A nanobody against a leucine-rich helical site on a UPF0122 protein

The most distinctive residue of this site is a glycine. It sits in a short loop between helices, with a leucine on either side, and the surrounding helices add aromatic, acidic and basic side chains. The target is the UPF0122 protein GX060_08955 from a Bacillota bacterium, and the binder is a nanobody, a single antibody domain. Every structure and every binding outcome described here is a computational prediction, not a laboratory measurement.

Target sequence: MEHFIRVYQLFSFYGQLLTEKQRLAVEWYFGHDLSLAEIASELGISRQAVHDLLKRAEQTLTAYEEKLGLAESYARRQEQLAKLDQLLKQLRDDEADPRWQQVFALLAELSK
Starting nanobody: EVQLVESGGGLVQAGGSLRLSCVASGISVSTSYLAWYRQPPGNERDWVATIGPKGTVYADSVKGRFTVSRDNAKNTLYLQMNSLEPEDTATYYCWDLLLKIWGQGTLVTVSS

Modelled complex:
Amino acid sequence: MEHFIRVYQLFSFYGQLLTEKQRLAVEWYFGHDLSLAEIASELGISRQAVHDLLKRAEQTLTAYEEKLGLAESYARRQEQLAKLDQLLKQLRDDEADPRWQQVFALLAELSK
Amino acid sequence: EVQLVESGGGLVQAGGSLRLSCVASGISVSTSYLAWYRQPPGNERDWVATIGPKGTVYADSVKGRFTVSRDNAKNTLYLQMNSLEPEDTATYYCWDLLLKIWGQGTLVTVSS
């Protein structure tokens, strides 16, 4: 289950760097819950070839993340922003100060 | 506003070399994830290479012949293309992976 989420997370960052067949197979398997047999029918290849295609796509996505680190960098930034938001809410003594609204609005923008 | 502007395209003989530039504004090339894509006449856009702060990845079709680099002082991304072949003929685009912003493209024609 964690592996499934990890592959689809990497796909959200690097999917456009994959071949079209890899991208379609990943999207159909992970995004649309198609079986290997269904994907094989759509691509005109064997069920084993679909399995191999998905495995190579996963390996490729993992290799890109090792060299680029985009998913890790994004996750770290989101964790830091979440911690900052919590600290600001805990340290807030005057909710009426309009600058607090600007701070939280900026934080929300940075989290997108 | 973020903008990407490609230049340096032209006509070159097979076996030759050409360097493309992508001048960025509104972002810093040193901290961005930028890619080169190409679109051969009548075909879909193909991924060429992606550079991030930690490293660079290349499509197999260009590995060893093309090199991506950047000049942080000029806020410019480069694509050095060597050993050009007629099949490298395409419009080349600069792309920001996170912002999903395309440049306008620069045409490269490789004659035999």

Both chains are numbered sequentially as shown, not by an antibody scheme. The glycine is the target's G69, flanked by L68 and L70. In the starting model, the binder's Y33, in CDR1, hydrogen-bonds to the backbone of L68 and rests against both leucines. From CDR2, T50 touches L68, V57 lies against Y64, K67 and L68, and K54 forms a salt bridge with E72. From CDR3, W95 covers Q16, L97 meets L70, and L98 reaches F13 and L70. Two framework residues help: W47 against L17 and Y64, and Y37 through a hydrogen bond to the backbone of Q16. This design is the first parent.

The first mutant is G52S, in CDR2. The modelled interaction gets weaker, so the parent stays. G52 only grazes the target's L68, whereas S52 hydrogen-bonds to the L68 backbone and sits against that residue. K54 also gains contact with L68, but Y33 loses both its hydrogen bond and its contact there. Glycine has no side chain, so even a small addition may crowd this spot.

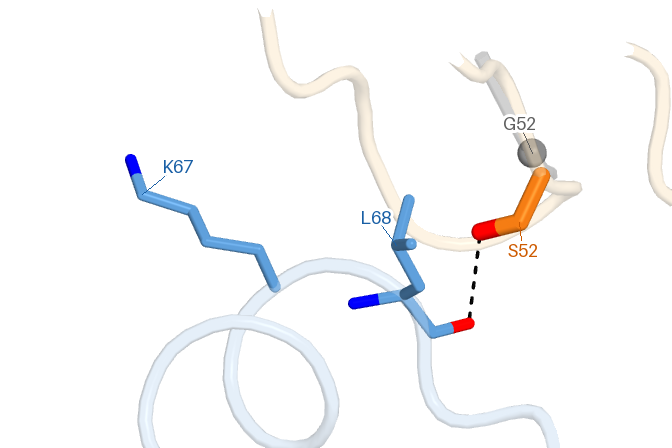
G52S in close-up, with the old side chain gray, the new one orange and the target's K67 and L68 blue. Dashes in these pictures mark polar contacts in a single prediction; only those that persist from model to model count as bonds in the text.

Next comes T50W, also in CDR2. This mutant is predicted to bind more tightly and becomes the parent. T50 reaches only L68, while W50 spans F13, Y14, Q16, L17 and L68. Y33 now also hydrogen-bonds to the G69 backbone and touches S73, and Y37 bonds to the Q16 side chain instead of its backbone; L98 lets go of F13. The likely reason is size: a large aromatic ring covers much more of this mostly apolar surface.

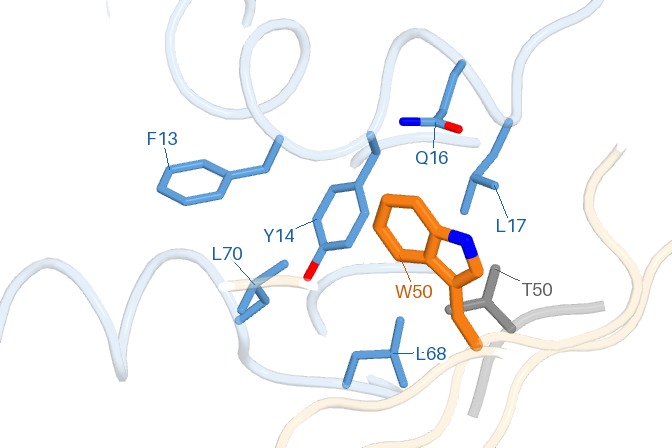
T50W in close-up, with the target's F13, Y14, Q16, L17, L68 and L70.

L97E puts an acid in CDR3. It is predicted to be highly damaging, and the parent is kept. L97 has only light contact with the target's L70. E97 sits more firmly against that leucine, while W50 loses Q16. More contact does not mean better contact: a charged group probably gains little from an apolar neighbour and gives up water to be there.

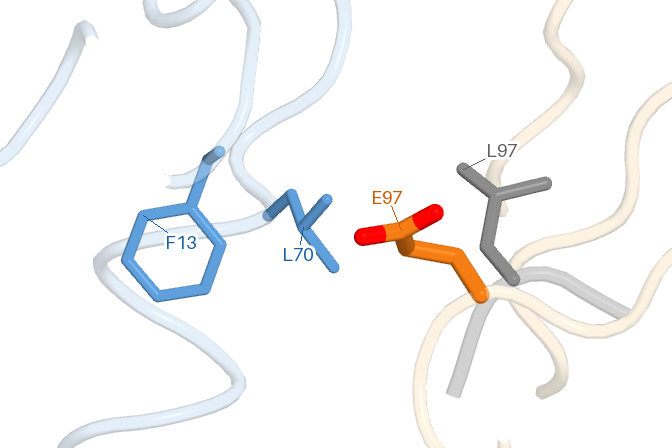
L97E in close-up, with the target's F13 and L70.

In G55R, a CDR2 glycine that lightly touches the target's K67 and L68 becomes arginine. A large predicted loss follows, and the parent is unchanged. The model finds no placement it can trust for this mutant, so there are no new contacts to compare. A long side chain where there was none probably doesn't fit against the target.

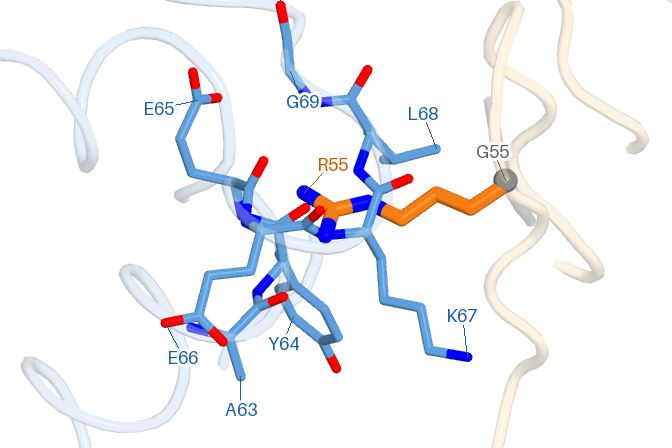
G55R laid onto the parent's pose, with the target's A63, Y64, E65, E66, K67, L68 and G69.

G52Y returns to the glycine beside L68, this time with a bulky aromatic residue. The mutation is predicted to destabilize the complex severely, and the parent carries on. Again the model settles on no dependable arrangement. Size is the plausible problem, in keeping with the smaller predicted loss for serine at the same position.

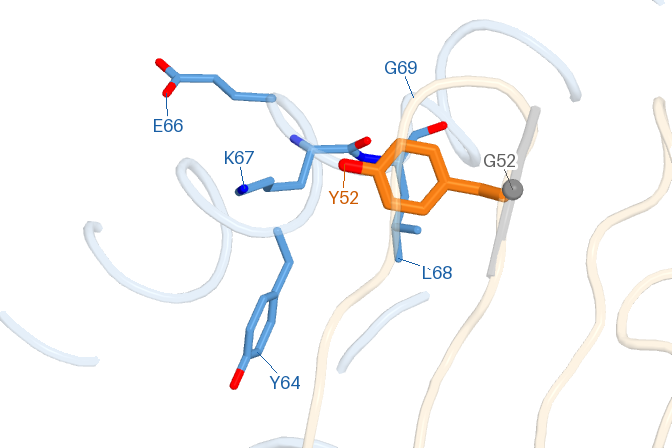
G52Y laid onto the parent's pose, with the target's Y64, E66, K67, L68 and G69.

L98K places a positive charge in CDR3. This mutant is predicted to bind more weakly and is not carried forward. In the parent, L98 only brushes L70 and R77. K98 ends up near R77, which is also positive, and repulsion between the two is the simplest explanation. Elsewhere, Y33 gives up the L68 and G69 backbones for a hydrogen bond to S73, W50 gains L70, and the backbone of K54 bonds to that of L68.

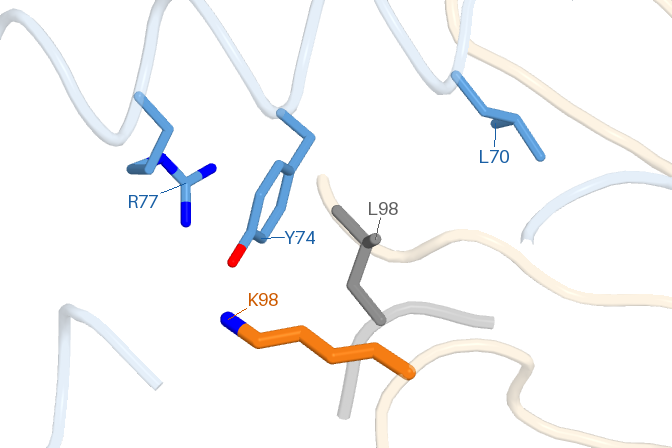
L98K in close-up, with the target's L70, Y74 and R77.

T56Y enlarges a CDR2 residue at the edge of the contact. The mutation is predicted to be tolerated, with no real change, and the parent stays in place. T56 has only slight contact with K67 and L68, and so does Y56. The added ring apparently finds little to hold, which would explain the flat result.

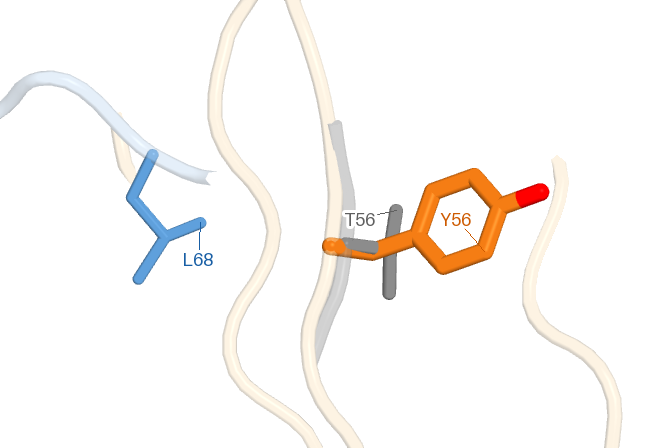
T56Y in close-up, with the target's L68.

V57I makes a small change in CDR2, one apolar branched residue for another. The modelled interaction is essentially unaltered, and the parent is retained. Both V57 and I57 lie against the target's Y64, K67 and L68. With similar shape and the same apolar character, the two are probably interchangeable here.

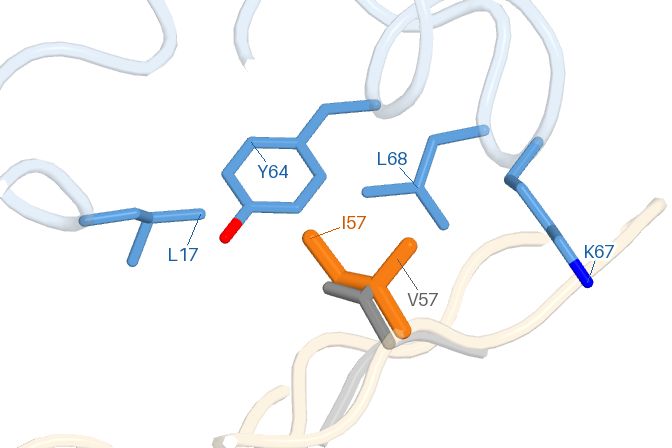
V57I in close-up, with the target's L17, Y64, K67 and L68.

V57Y, at the same position, brings in an aromatic ring. It is predicted to be very damaging, so the parent stands. The valine's contacts with Y64, K67 and L68 have no reliable counterpart, because the model gives no firm pose. Isoleucine adds little volume and tyrosine a lot, so the space here is probably limited.

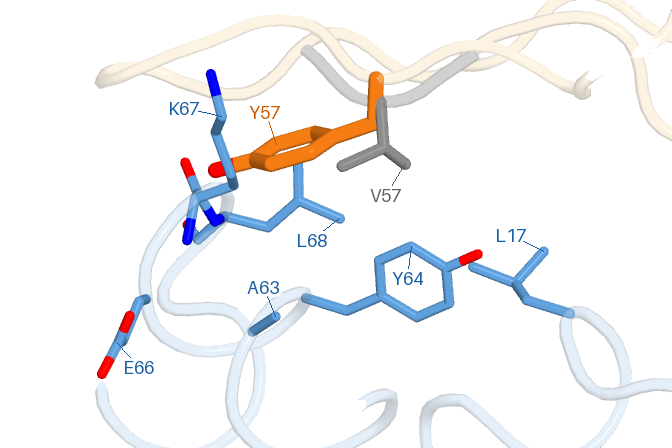
V57Y laid onto the parent's pose, with the target's L17, A63, Y64, E66, K67 and L68.

W50Q replaces the CDR2 tryptophan with a smaller, polar residue. A steep predicted loss results, and W50 is kept. That residue covers F13, Y14, Q16, L17 and L68 in the parent, while the glutamine mutant has no pose clear enough to interpret. Losing a broad aromatic surface from an apolar patch is the probable cause, and it agrees with the gain predicted for T50W.

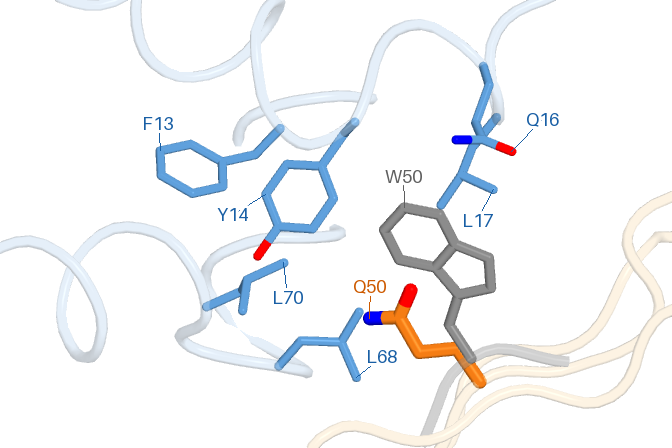
W50Q laid onto the parent's pose, with the target's F13, Y14, Q16, L17, L68 and L70.

The next mutant carries two CDR2 mutations together, G52E and V57T. It is predicted to bind far more weakly, and the parent remains. The binder moves to a different pose, in which E52 forms a salt bridge with R76 but lies near the like-charged E79, and T57 hydrogen-bonds to E79. These contacts replace those of G52 with L68 and of V57 with Y64, K67 and L68. The two mutations can't be separated, so neither can be blamed alone.

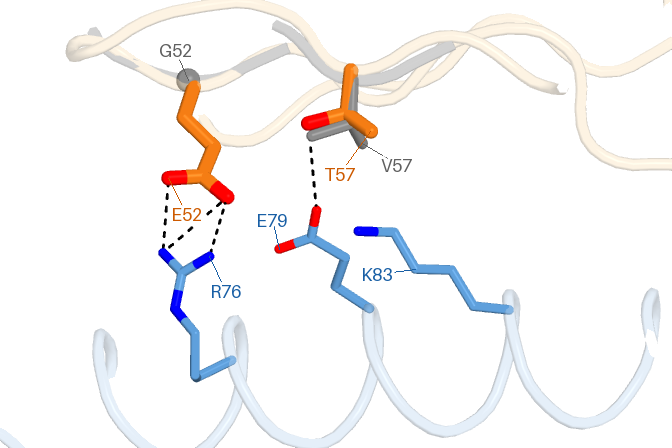
G52E and V57T in close-up, with the old binder laid onto the new pose and the target's R76, E79 and K83.

Y33L changes the CDR1 tyrosine to an aliphatic residue. The complex is predicted to be strongly destabilized, and the parent is not replaced. Y33 hydrogen-bonds to the backbones of L68 and G69 and touches L68, L70 and S73; L33 keeps only L70. K54 gains a backbone-to-backbone hydrogen bond with L68 and contact with G69. Lost contacts might contribute, but they don't establish why the predicted loss is so large.

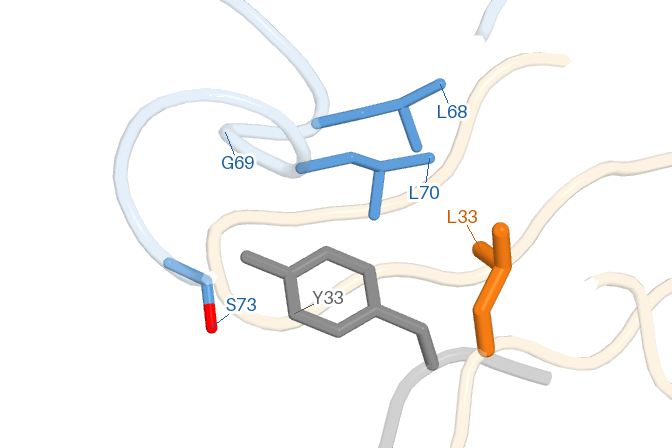
Y33L in close-up, with the target's L68, G69, L70 and S73.

Y33D puts a short acid at that same CDR1 position. The prediction barely moves, and the parent is kept. D33 also touches only L70, having lost the tyrosine's hydrogen bonds. W50 gains L70, P53 gains G69, and the backbones of K54 and L68 bond. Since leucine and aspartate lose the same contacts at this position yet fare so differently, the contacts don't explain the contrast.

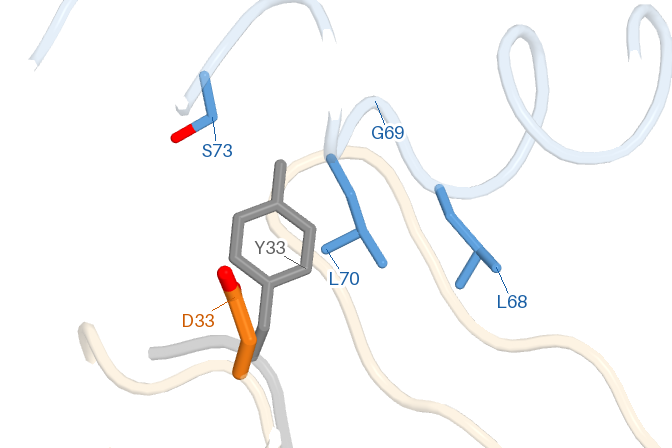
Y33D in close-up, with the target's L68, G69, L70 and S73.

L98E gives the CDR3 position a negative charge. The mutation is predicted to be advantageous, and this mutant becomes the parent. Where L98 only skims L70 and R77, E98 forms a salt bridge with R77. Opposite charges attract, which probably accounts for the gain and fits the loss predicted for lysine here.

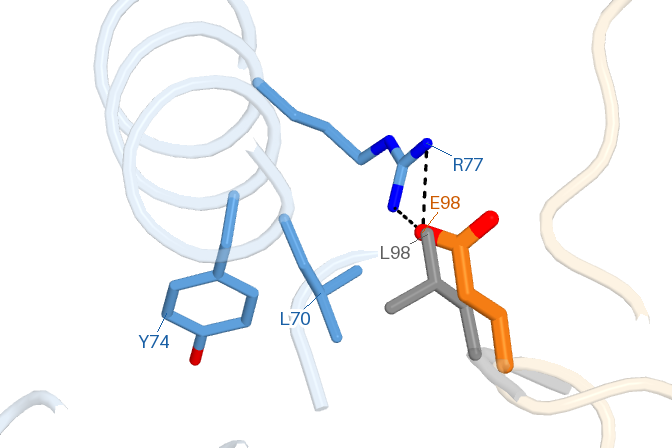
L98E in close-up, with the target's L70, Y74 and R77.

K54R swaps one positively charged CDR2 residue for another. The modelled interaction is neither stronger nor weaker to any meaningful degree, and the parent goes on as before. K54 has a salt bridge with E72. R54 keeps it, adds a hydrogen bond to the E65 backbone and rests against L68. The preserved charge may explain why nothing is lost, but the contacts don't show why the additions bring no predicted gain.

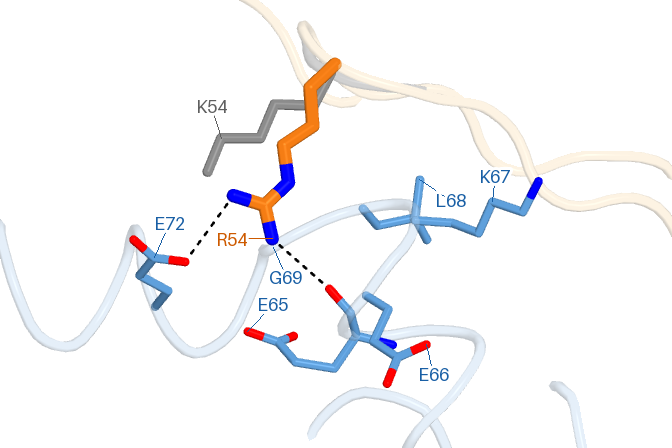
K54R in close-up, with the target's E65, E66, K67, L68, G69 and E72.

Another double mutant pairs Y33F in CDR1 with Y58D in CDR2. It is predicted to be tolerated, about level with the parent, which is retained. F33 loses the hydrogen bonds to L68 and G69 but still touches G69, L70 and S73. Neither Y58 nor D58 has a steady contact with the target. E98 gains L70, while W47 loses Y64. Phenylalanine preserves the aromatic ring, which may help, but the two mutations could also offset each other.

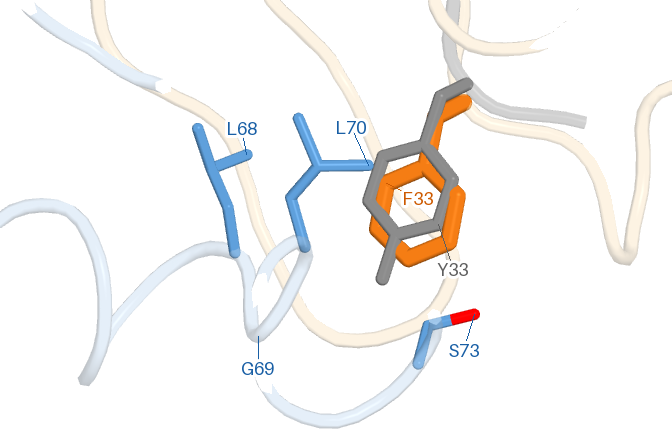
Y33F in close-up, with the target's L68, G69, L70 and S73.

G55L tries an apolar side chain at the second CDR2 glycine. It is predicted to be severely damaging, and G55 stays. In the parent, the backbone of G55 hydrogen-bonds to that of K67; the leucine mutant has no trustworthy pose. Arginine and leucine differ in charge but are both much larger than glycine, so bulk is the likelier common problem.

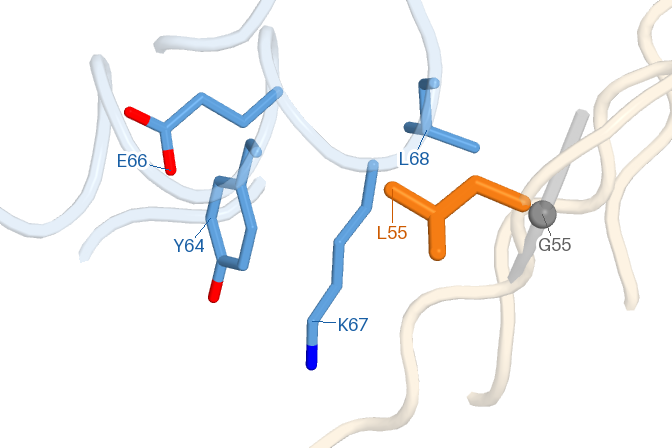
G55L laid onto the parent's pose, with the target's Y64, E66, K67 and L68.

K54R and L97V come together in the next mutant, one in CDR2 and one in CDR3. It is predicted to bind more tightly and becomes the parent. R54 again pairs with E72, bonds to the E65 backbone and rests against L68. V97, like L97, has only slight contact with L70, but E98 now touches that leucine too. K54R alone made no difference on the same parent, so L97V, or the pairing, probably matters. L97V was not tested alone, and the contacts don't settle which it is.

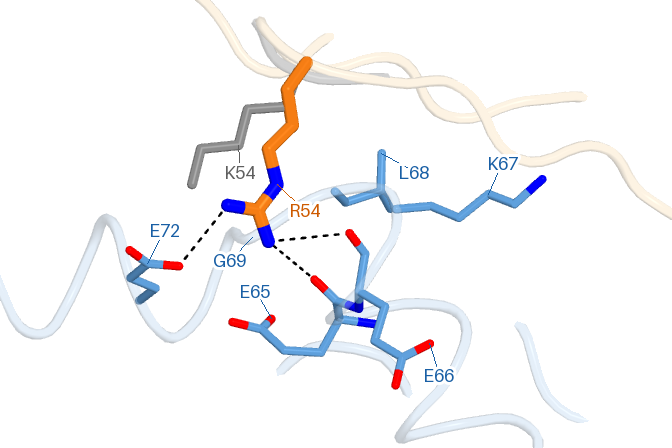
K54R in close-up, with the target's E65, E66, K67, L68, G69 and E72.

That mutant is the overall best. It carries T50W, K54R, L97V and L98E, and shows a large predicted gain over the starting nanobody.

Final nanobody: EVQLVESGGGLVQAGGSLRLSCVASGISVSTSYLAWYRQPPGNERDWVAWIGPRGTVYADSVKGRFTVSRDNAKNTLYLQMNSLEPEDTATYYCWDVELKIWGQGTLVTVSS

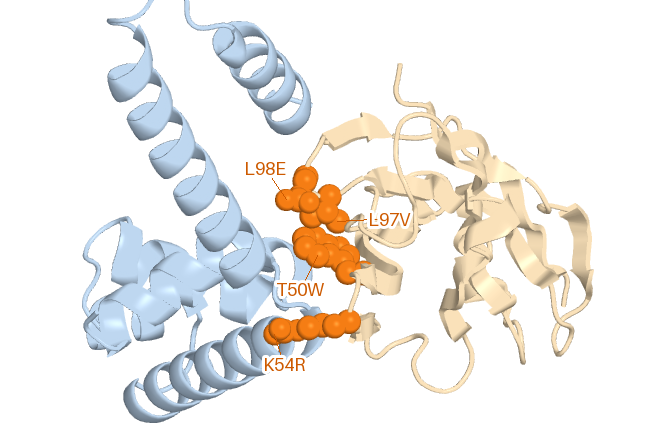
The whole final complex, with the target pale blue, the binder pale orange and the side chains that differ from the start shown as orange spheres.

What this target wants, as far as the predictions go, is a broad aromatic surface in the middle and matched charges around it. They favor tryptophan at position 50, which in the final model covers Y14, L17 and L68; threonine is predicted to be weaker there, and glutamine much weaker. Position 57 suits a compact apolar residue, valine or isoleucine, rather than tyrosine. Threonine there was tried only alongside G52E, so its own effect is unknown.

The charges follow the target's partners. A glutamate at 98 suits R77, and a lysine does not. At 54, a positive residue facing E72 is favored, with lysine and arginine about equal when swapped alone. At 97, the predictions speak against glutamate beside L70, while valine appears only in an improved pair with K54R.

Glycine is the safest choice at 52 and 55. Every side chain tried alone at either position is predicted to hurt, bulky ones most. Position 33 is harder to read: tyrosine works, aspartate is tolerated, phenylalanine is tolerated alongside Y58D, and leucine is damaging for reasons the contacts don't reveal. Position 56 seems to matter little, as tyrosine there changes almost nothing. Y37, W47 and W95 were never varied, but they still contact Q16, L17 and Y64 in the final model, so keeping them is the cautious choice.